The target was a bacterial DUF5069 domain-containing protein.

Target sequence: MSYNPYDLTQHPPRSARVRLGGLVILPRMLDKCRATLIGKNGEYTYNCPLDKNVLDFLGVDADDLKTQVANGLGDGEILTWMLAHAKTPRAGHEIAAFSAFHEERAPSAVGGRARLSEYQSSTPAGAKREDIVGWFDVLDLDDHQSFGGKV

Starting minibinder sequence: HLVFADDAEDGFKAFNEILQFAVDGGADPDDSSEEFLEKVVKKYDLDIDNPLVQDNVADVWQWFQIFVVR

Modelled complex:
Amino acid sequence: MSYNPYDLTQHPPRSARVRLGGLVILPRMLDKCRATLIGKNGEYTYNCPLDKNVLDFLGVDADDLKTQVANGLGDGEILTWMLAHAKTPRAGHEIAAFSAFHEERAPSAVGGRARLSEYQSSTPAGAKREDIVGWFDVLDLDDHQSFGGKV
Amino acid sequence: HLVFADDAEDGFKAFNEILQFAVDGGADPDDSSEEFLEKVVKKYDLDIDNPLVQDNVADVWQWFQIFVVR
Repeated sequence: MSYNPYDLTQHPPRSARVRLGGLVILPRMLDKCRATLIGKNGEYTYNCPLDKNVLDFLGVDADDLKTQVANGLGDGEILTWMLAHAKTPRAGHEIAAFSAFHEERAPSAVGGRARLSEYQSSTPAGAKREDIVGWFDVLDLDDHQSFGGKV
Repeated sequence: HLVFADDAEDGFKAFNEILQFAVDGGADPDDSSEEFLEKVVKKYDLDIDNPLVQDNVADVWQWFQIFVVR
């Protein structure tokens, strides 16, 4: 079996909960960027609405970042570049607040709770879970079931 | 018209109707949450100051942003 860590037709990107430099979503976005550069992103989209939360938070252009990733930079080098070129430099406490906010996003009303429950119950594995309460939990479940967006 | 009750069935129905509006062109990926709320309020003649309206529409907006394009 051939494993390619950037082939998102065969497995999902890292969870949105994984942090780089304290920033949630960022490692996931880089996985999607790398997959896109080799034509293996599947149904995942670099610079999706979720990714834009990080990009807009820092004021980093998505195409400029993609160019740096294409130069073969690793996560640490990319983080250094992003912080150096951010149009909106952020203090450590602002990054922590950004990440906490996104990690804690969850349905706030009965409609959204009902939609989450319906989605969760769509598979036997999801229906048995008691820890699916926020949107990142739903996204993790969706990733697991999708094999990285396979059709 | 939409029913914003504590009942899960009515809540699910309202959620899905607003989500369908968003998918059918009511939402722009570049909208703010406030812009989307205004569009929904106008579409369905809702009270923008009603917390149930605000909270239910916010849930739809978050679903749209996170799962419609991933």

All structures and outcomes here were predicted by computation, and none was measured in an assay.

F12L with Q62L gave no predicted change in binding, so the starting design remained the current lead. In binder helix 1, L12 lay against target A114, R115 and E118, as the phenylalanine had. In helix 3, L62 still touched target W135 and added target R105, but could not form the glutamine's hydrogen bond to W135. Binder D59 also lost its bond to the target G112 backbone.

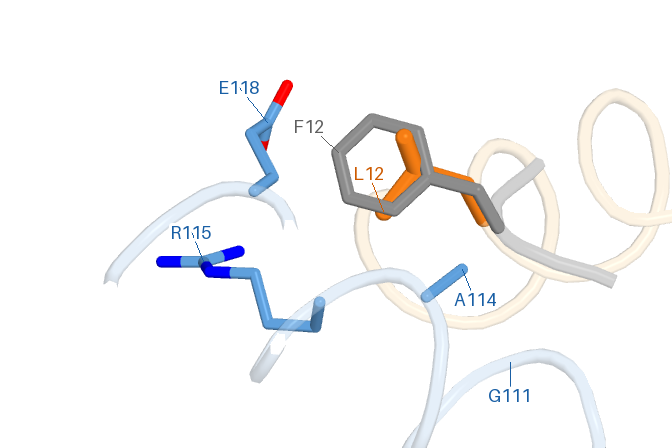
F12L beside target G111, A114, R115 and E118, with the old side chain in gray, the new one in orange and target residues in blue. Only one of the repeated predictions is pictured each time, with dashes for its possible hydrogen bonds; only those that persist from model to model count as bonds in the text.

Carrying F15S, L19K and D59S, the binder formed a weaker predicted interaction with the target than the current lead did. F15 in helix 1 had covered target G111, G112 and R115, while L19 only grazed R115. D59 in helix 3 had hydrogen-bonded to target S108, A109 and G112. The small serines probably could not replace the ring or the carboxylate, but the mutant could not be placed reliably and no single substitution could be blamed.

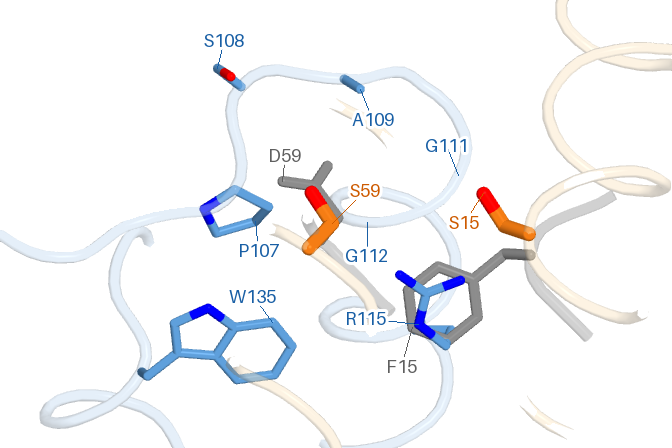
D59S and F15S with target P107, S108, A109, G111, G112 and R115.

Judged against the current lead, the modelled hold of the A8F, L19W and R70D mutant was looser. Its position on the target was uncertain. Binder A8 and L19 had been peripheral, whereas the terminal R70 had formed salt bridges with target E43 and D142. An aspartate facing these acids would plausibly be repelled, although the added bulk in helix 1 may also have contributed.

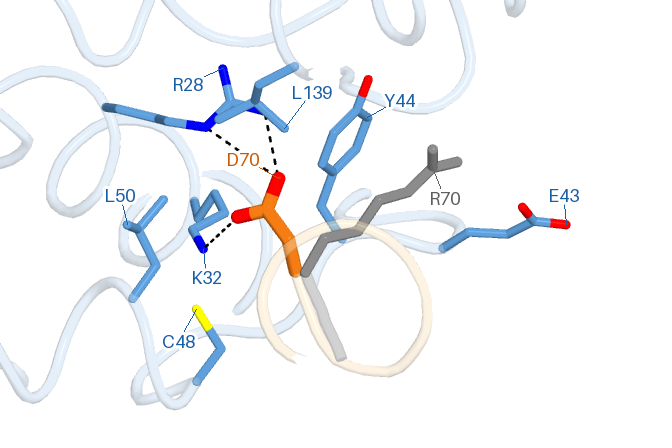
R70D with target R28, K32, E43 and Y44.

With D59P introduced, the predicted affinity of the binder fell, and no dependable bound structure emerged. The aspartate had bonded to the side chain of target S108 and the backbone of S108, A109 and G112, where a target loop enters a helix. Such sites often expose amide groups that suit a carboxylate. A proline side chain cannot accept these bonds and might also distort binder helix 3.

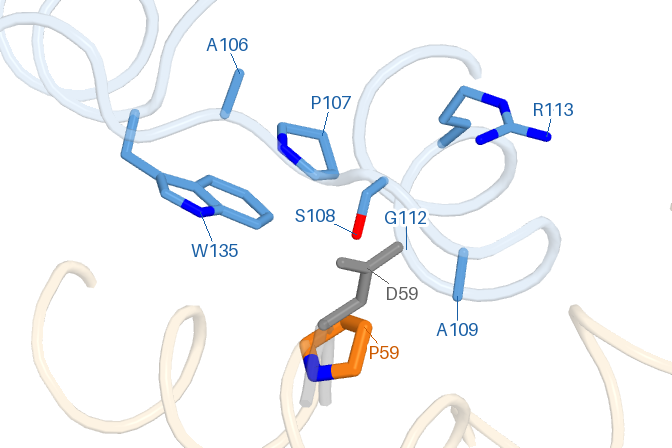
D59P with target P107, S108, A109 and G112.

With the current lead as the baseline, F15L, W63Q and F67V together lowered the computed affinity. Binder F15 had rested on target G111, G112 and R115, binder W63 on target R115, Y119 and W135, and binder F67 on target W135, V138 and L139. Shrinking all three aromatics probably removed too much packing, though the mutant's own contacts could not be established.

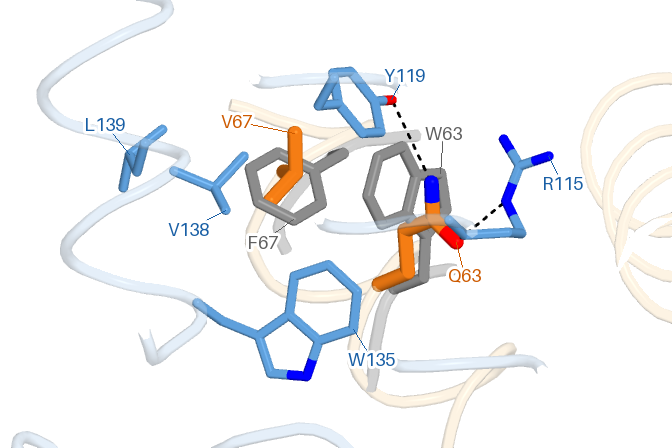
W63Q and F67V with target R115, Y119, W135, V138 and L139.

The F12L and F67I mutant was predicted to bind far more avidly than the current lead, and replaced it. L12 retained target A114, R115 and E118. Near the end of helix 3, I67 kept target V138 and L139 but no longer reached W135. Because F12L had already appeared in a neutral mutant, a better fit of isoleucine on this hydrophobic patch seemed the likelier cause, although this pair did not isolate it.

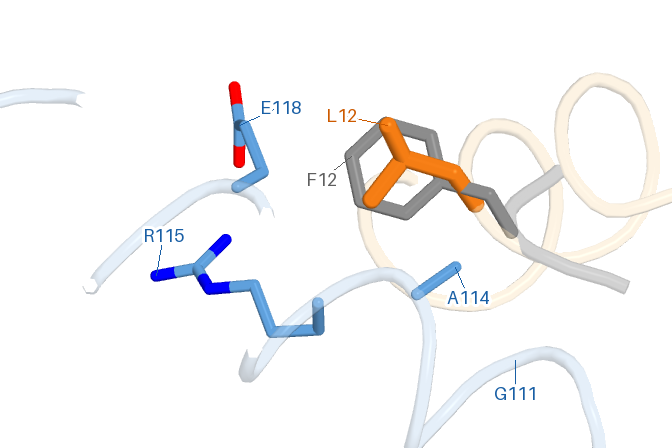
F12L with target G111, A114, R115 and E118.

D59I with Q65D gave a far worse predicted binder, with no reliable placement on the target. Isoleucine could not reproduce the aspartate's hydrogen bonds to target S108, A109 and G112, which probably accounted for much of the loss. Q65D also put a charge where the glutamine had lain against the nonpolar target P49.

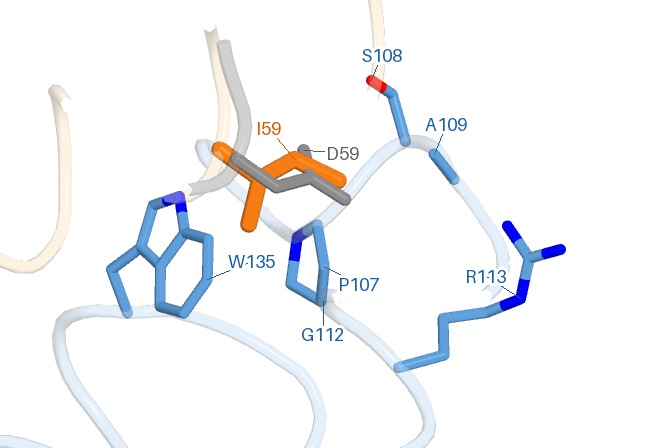
D59I, laid onto the earlier design's pose, with target P107, S108, A109 and G112.

Carrying D59H, the binder formed a much weaker modelled interaction than the current lead did. Histidine still bonded to the backbone of target S108 and A109, but not to the S108 side chain or the G112 backbone. Nearby, binder N56 lost its packing against target A109 and its bond to the target G111 backbone. The larger, mostly neutral ring appeared to disturb a network suited to a compact carboxylate.

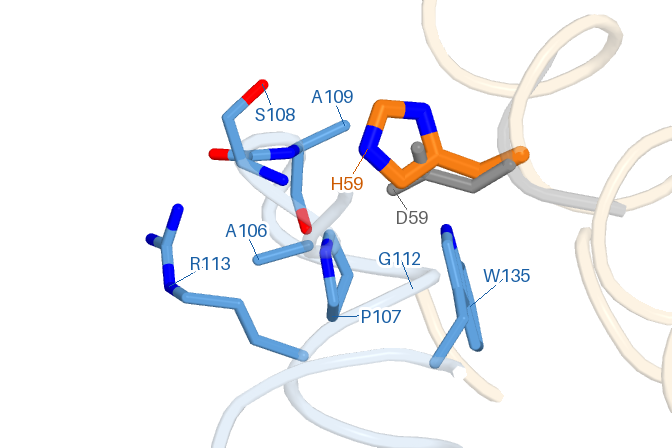
D59H with target P107, S108, A109 and G112.

Judged against the current lead, the A5T mutant's predicted hold was firmer, and the substitution was carried forward. This position, in the loop before binder helix 1, only brushed target V110 with either side chain, so the contacts did not explain the gain.

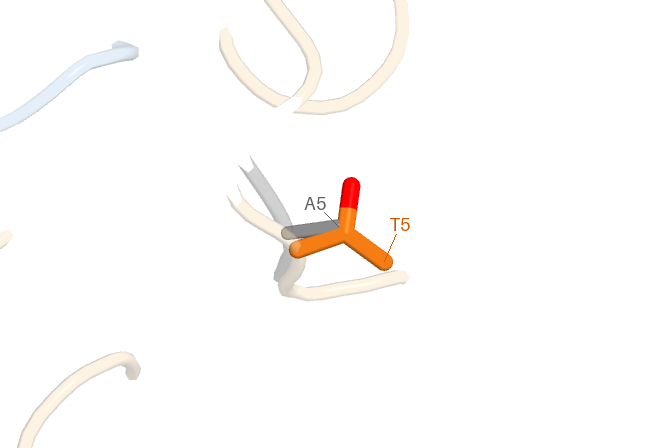
A5T, with no target residue close enough to be drawn.

With A8R introduced, the computed affinity held steady, and the substitution was not kept. The alanine in helix 1 had made marginal contact with target V110 and A114. The longer arginine settled against A114, but this contact at the rim apparently added little.

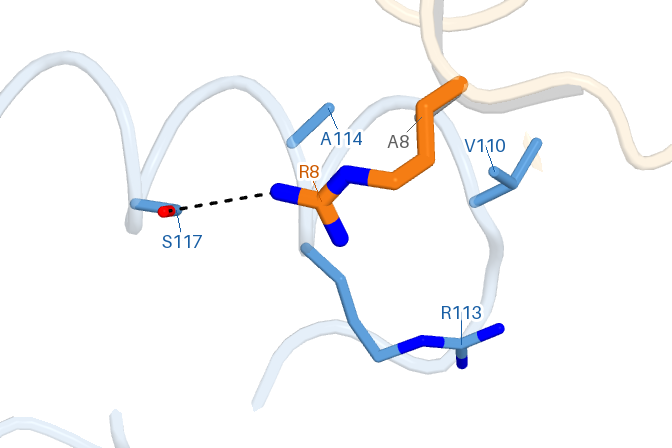
A8R with target V110, R113, A114 and S117.

Relative to the current lead, G11A, D55F and R70L lowered the predicted affinity. A11 gained packing against target V110, F55 stayed at the fringe of target S108 and A109, and binder Q65 gained a hydrogen bond to target R105. L70 kept its contacts with target K32 and Y44, but lost the salt bridges to E43 and D142 and the hydrogen bonds to T45 and S146. Losing these polar interactions probably outweighed the gains.

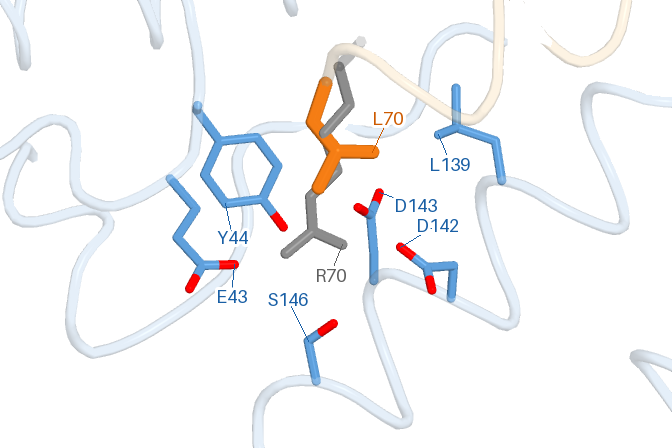
R70L with target E43, Y44, D142 and S146.

The W61H, V69L and R70K mutant was expected to bind more avidly and became the current lead. K70 preserved the salt bridges to target E43 and D142, though not the hydrogen bond to S146. L69 lay against target P49 as valine had, and binder position 61 made no consistent target contact before or after. Leucine's greater preference for helices may have helped, but the contacts offered no clear explanation.

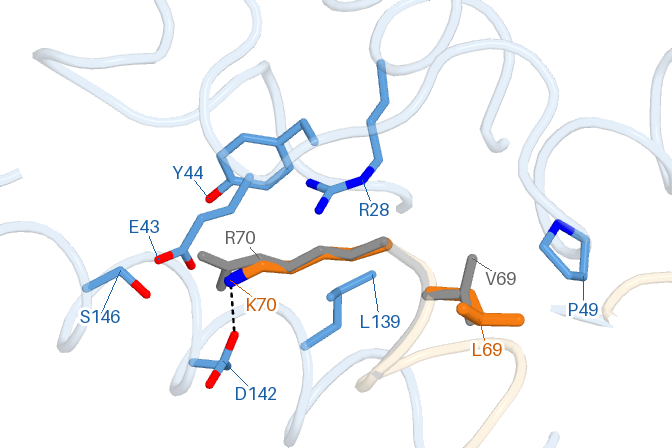
R70K and V69L with target E43, Y44, P49, D142 and S146.

N56L, Q62E and L69P together gave no predicted change in binding and were not retained. E62 added a salt bridge to target R105 while keeping its bond to W135, and P69 touched target C48 as well as P49. However, L56 lost the hydrogen bond to target G111, and binder D59 and K70 lost their bonds to the backbones of target G112 and T45, respectively. The gains and losses may have cancelled.

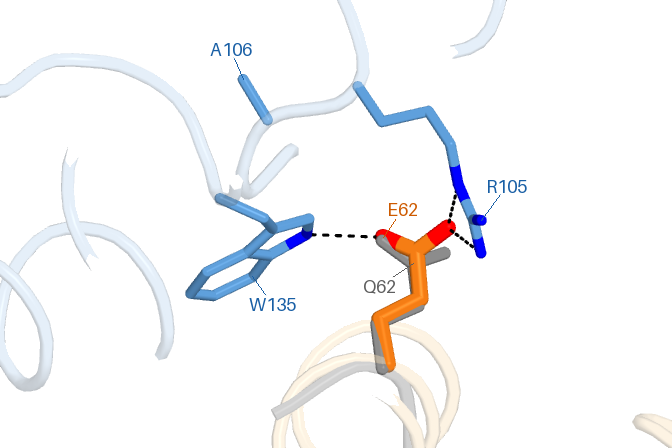
Q62E with target R105, A106 and W135.

Carrying I67F, the binder formed a far weaker predicted interaction than the current lead did. The restored phenylalanine reached target W135 in addition to V138 and L139, but binder I66 lost contact with target L50, and binder K70 lost its backbone bond to target T45. This reversion isolated the benefit of isoleucine and suggested that the larger ring kept the end of helix 3 from seating well.

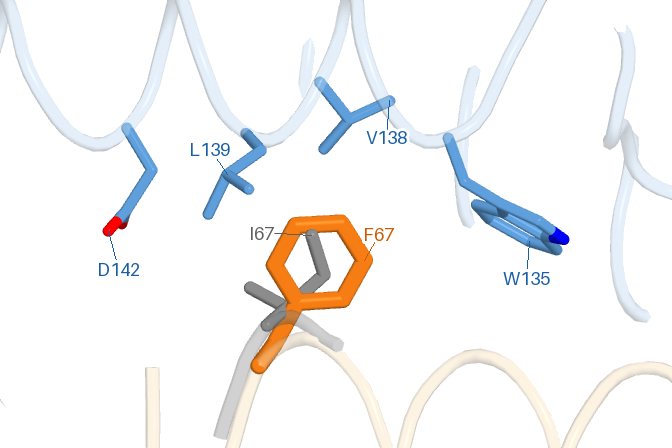
I67F with target W135, V138, L139 and D142.

Judged against the current lead, the modelled hold of the D30Y and W63D mutant was neither firmer nor looser, and it was set aside. In a binder loop, Y30 exchanged a salt bridge to target K52 for packing against P49 and K52 and a bond to the target N47 backbone. D63 gave up the tryptophan's contact with target V138 but formed a salt bridge to R115 and a hydrogen bond to Y119. Binder I67 extended onto target Y119 and W135, while binder N16 lost its bond to target R115. The new contacts may have compensated for the missing ring.

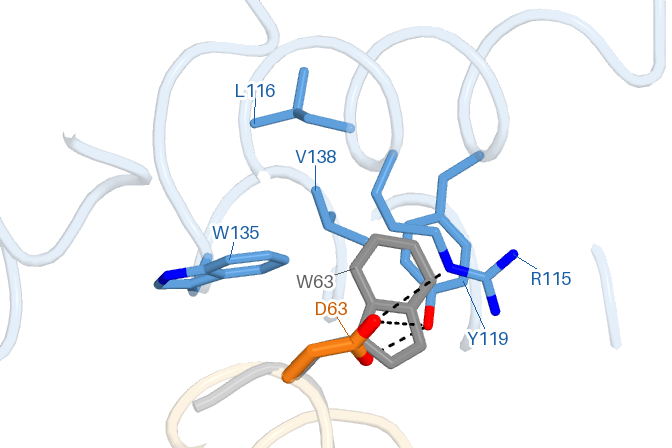
W63D with target R115, Y119, W135 and V138.

With N16K and Q62W introduced, the predicted affinity fell. In helix 1, K16 traded a hydrogen bond to target R115 for a salt bridge to E118. W62 lay against target R105 and W135 without the glutamine's hydrogen bond. Each lost bond had also been absent from a neutral mutant, so their combined loss or the larger side chains may have been responsible.

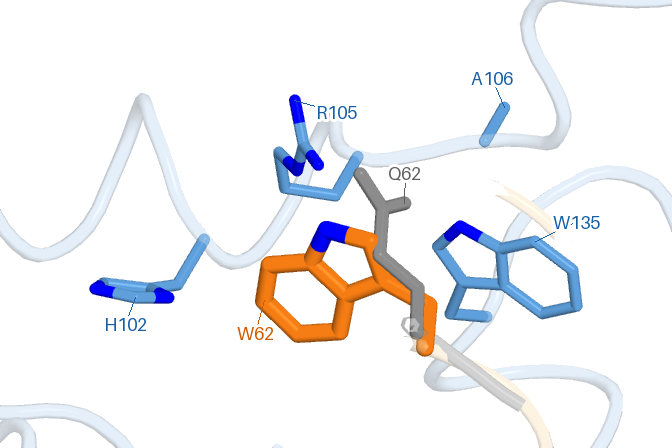
Q62W with target H102, R105, A106 and W135.

With the current lead as the baseline, F15Q, Q65K and I66M sharply lowered the computed affinity. Q15 no longer covered target G112, K65 remained on target P49, and M66 exchanged target L139 for F136. Binder N56 also lost its contacts with target A109 and G111, and binder D30 its salt bridge to target K52. Removing the flat ring from the target glycines was a plausible cause, but was not tested alone.

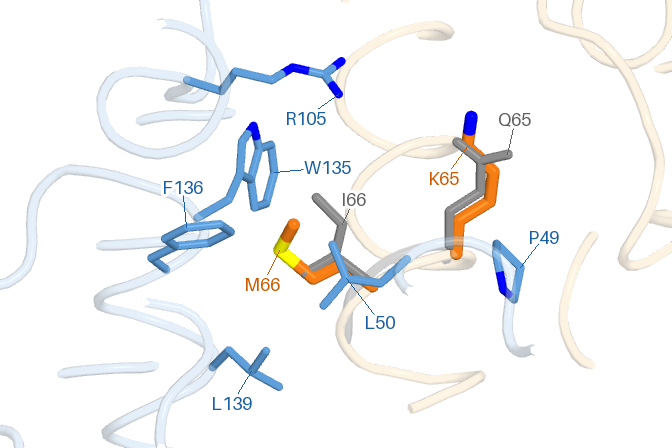
I66M and Q65K with target P49, L50, W135, F136 and L139.

The best design overall carried A5T, F12L, W61H, F67I, V69L and R70K, and was predicted to bind far better than the starting design.

Final sequence: HLVFTDDAEDGLKAFNEILQFAVDGGADPDDSSEEFLEKVVKKYDLDIDNPLVQDNVADVHQWFQIIVLK

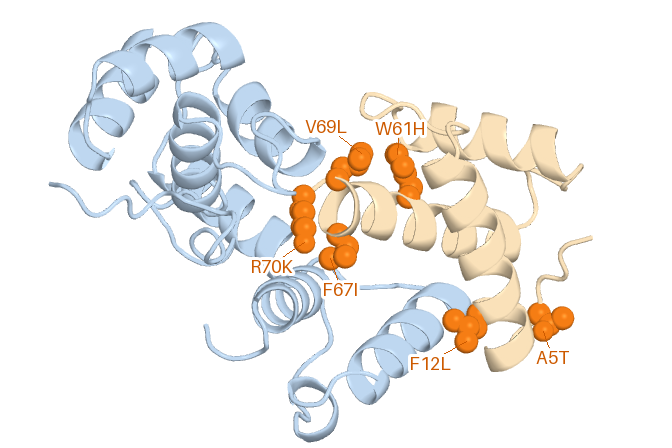
The final complex, with the target in pale blue, the binder in pale orange and the side chains that differ from the start as orange spheres.

The predictions most clearly favored aspartate at binder position 59, bonding to target S108, A109 and G112, and isoleucine over phenylalanine at position 67, against target V138 and L139. Threonine at position 5 also helped, for no evident reason. Evidence from combined substitutions favored a positive side chain at position 70, facing target E43 and D142, and phenylalanine at position 15, over target G111 and G112. Binder L12, W63, I66 and L69 supplied further packing, and N16, N56 and Q62 supplied hydrogen bonds, although several of these positions tolerated replacement when new contacts formed.

The predictions disfavored proline or histidine at binder position 59 and the phenylalanine ring at 67. With less certainty about the individual causes, they also argued against isoleucine at 59, an acidic or nonpolar residue at 70, loss of the ring at 15, and K16 paired with W62.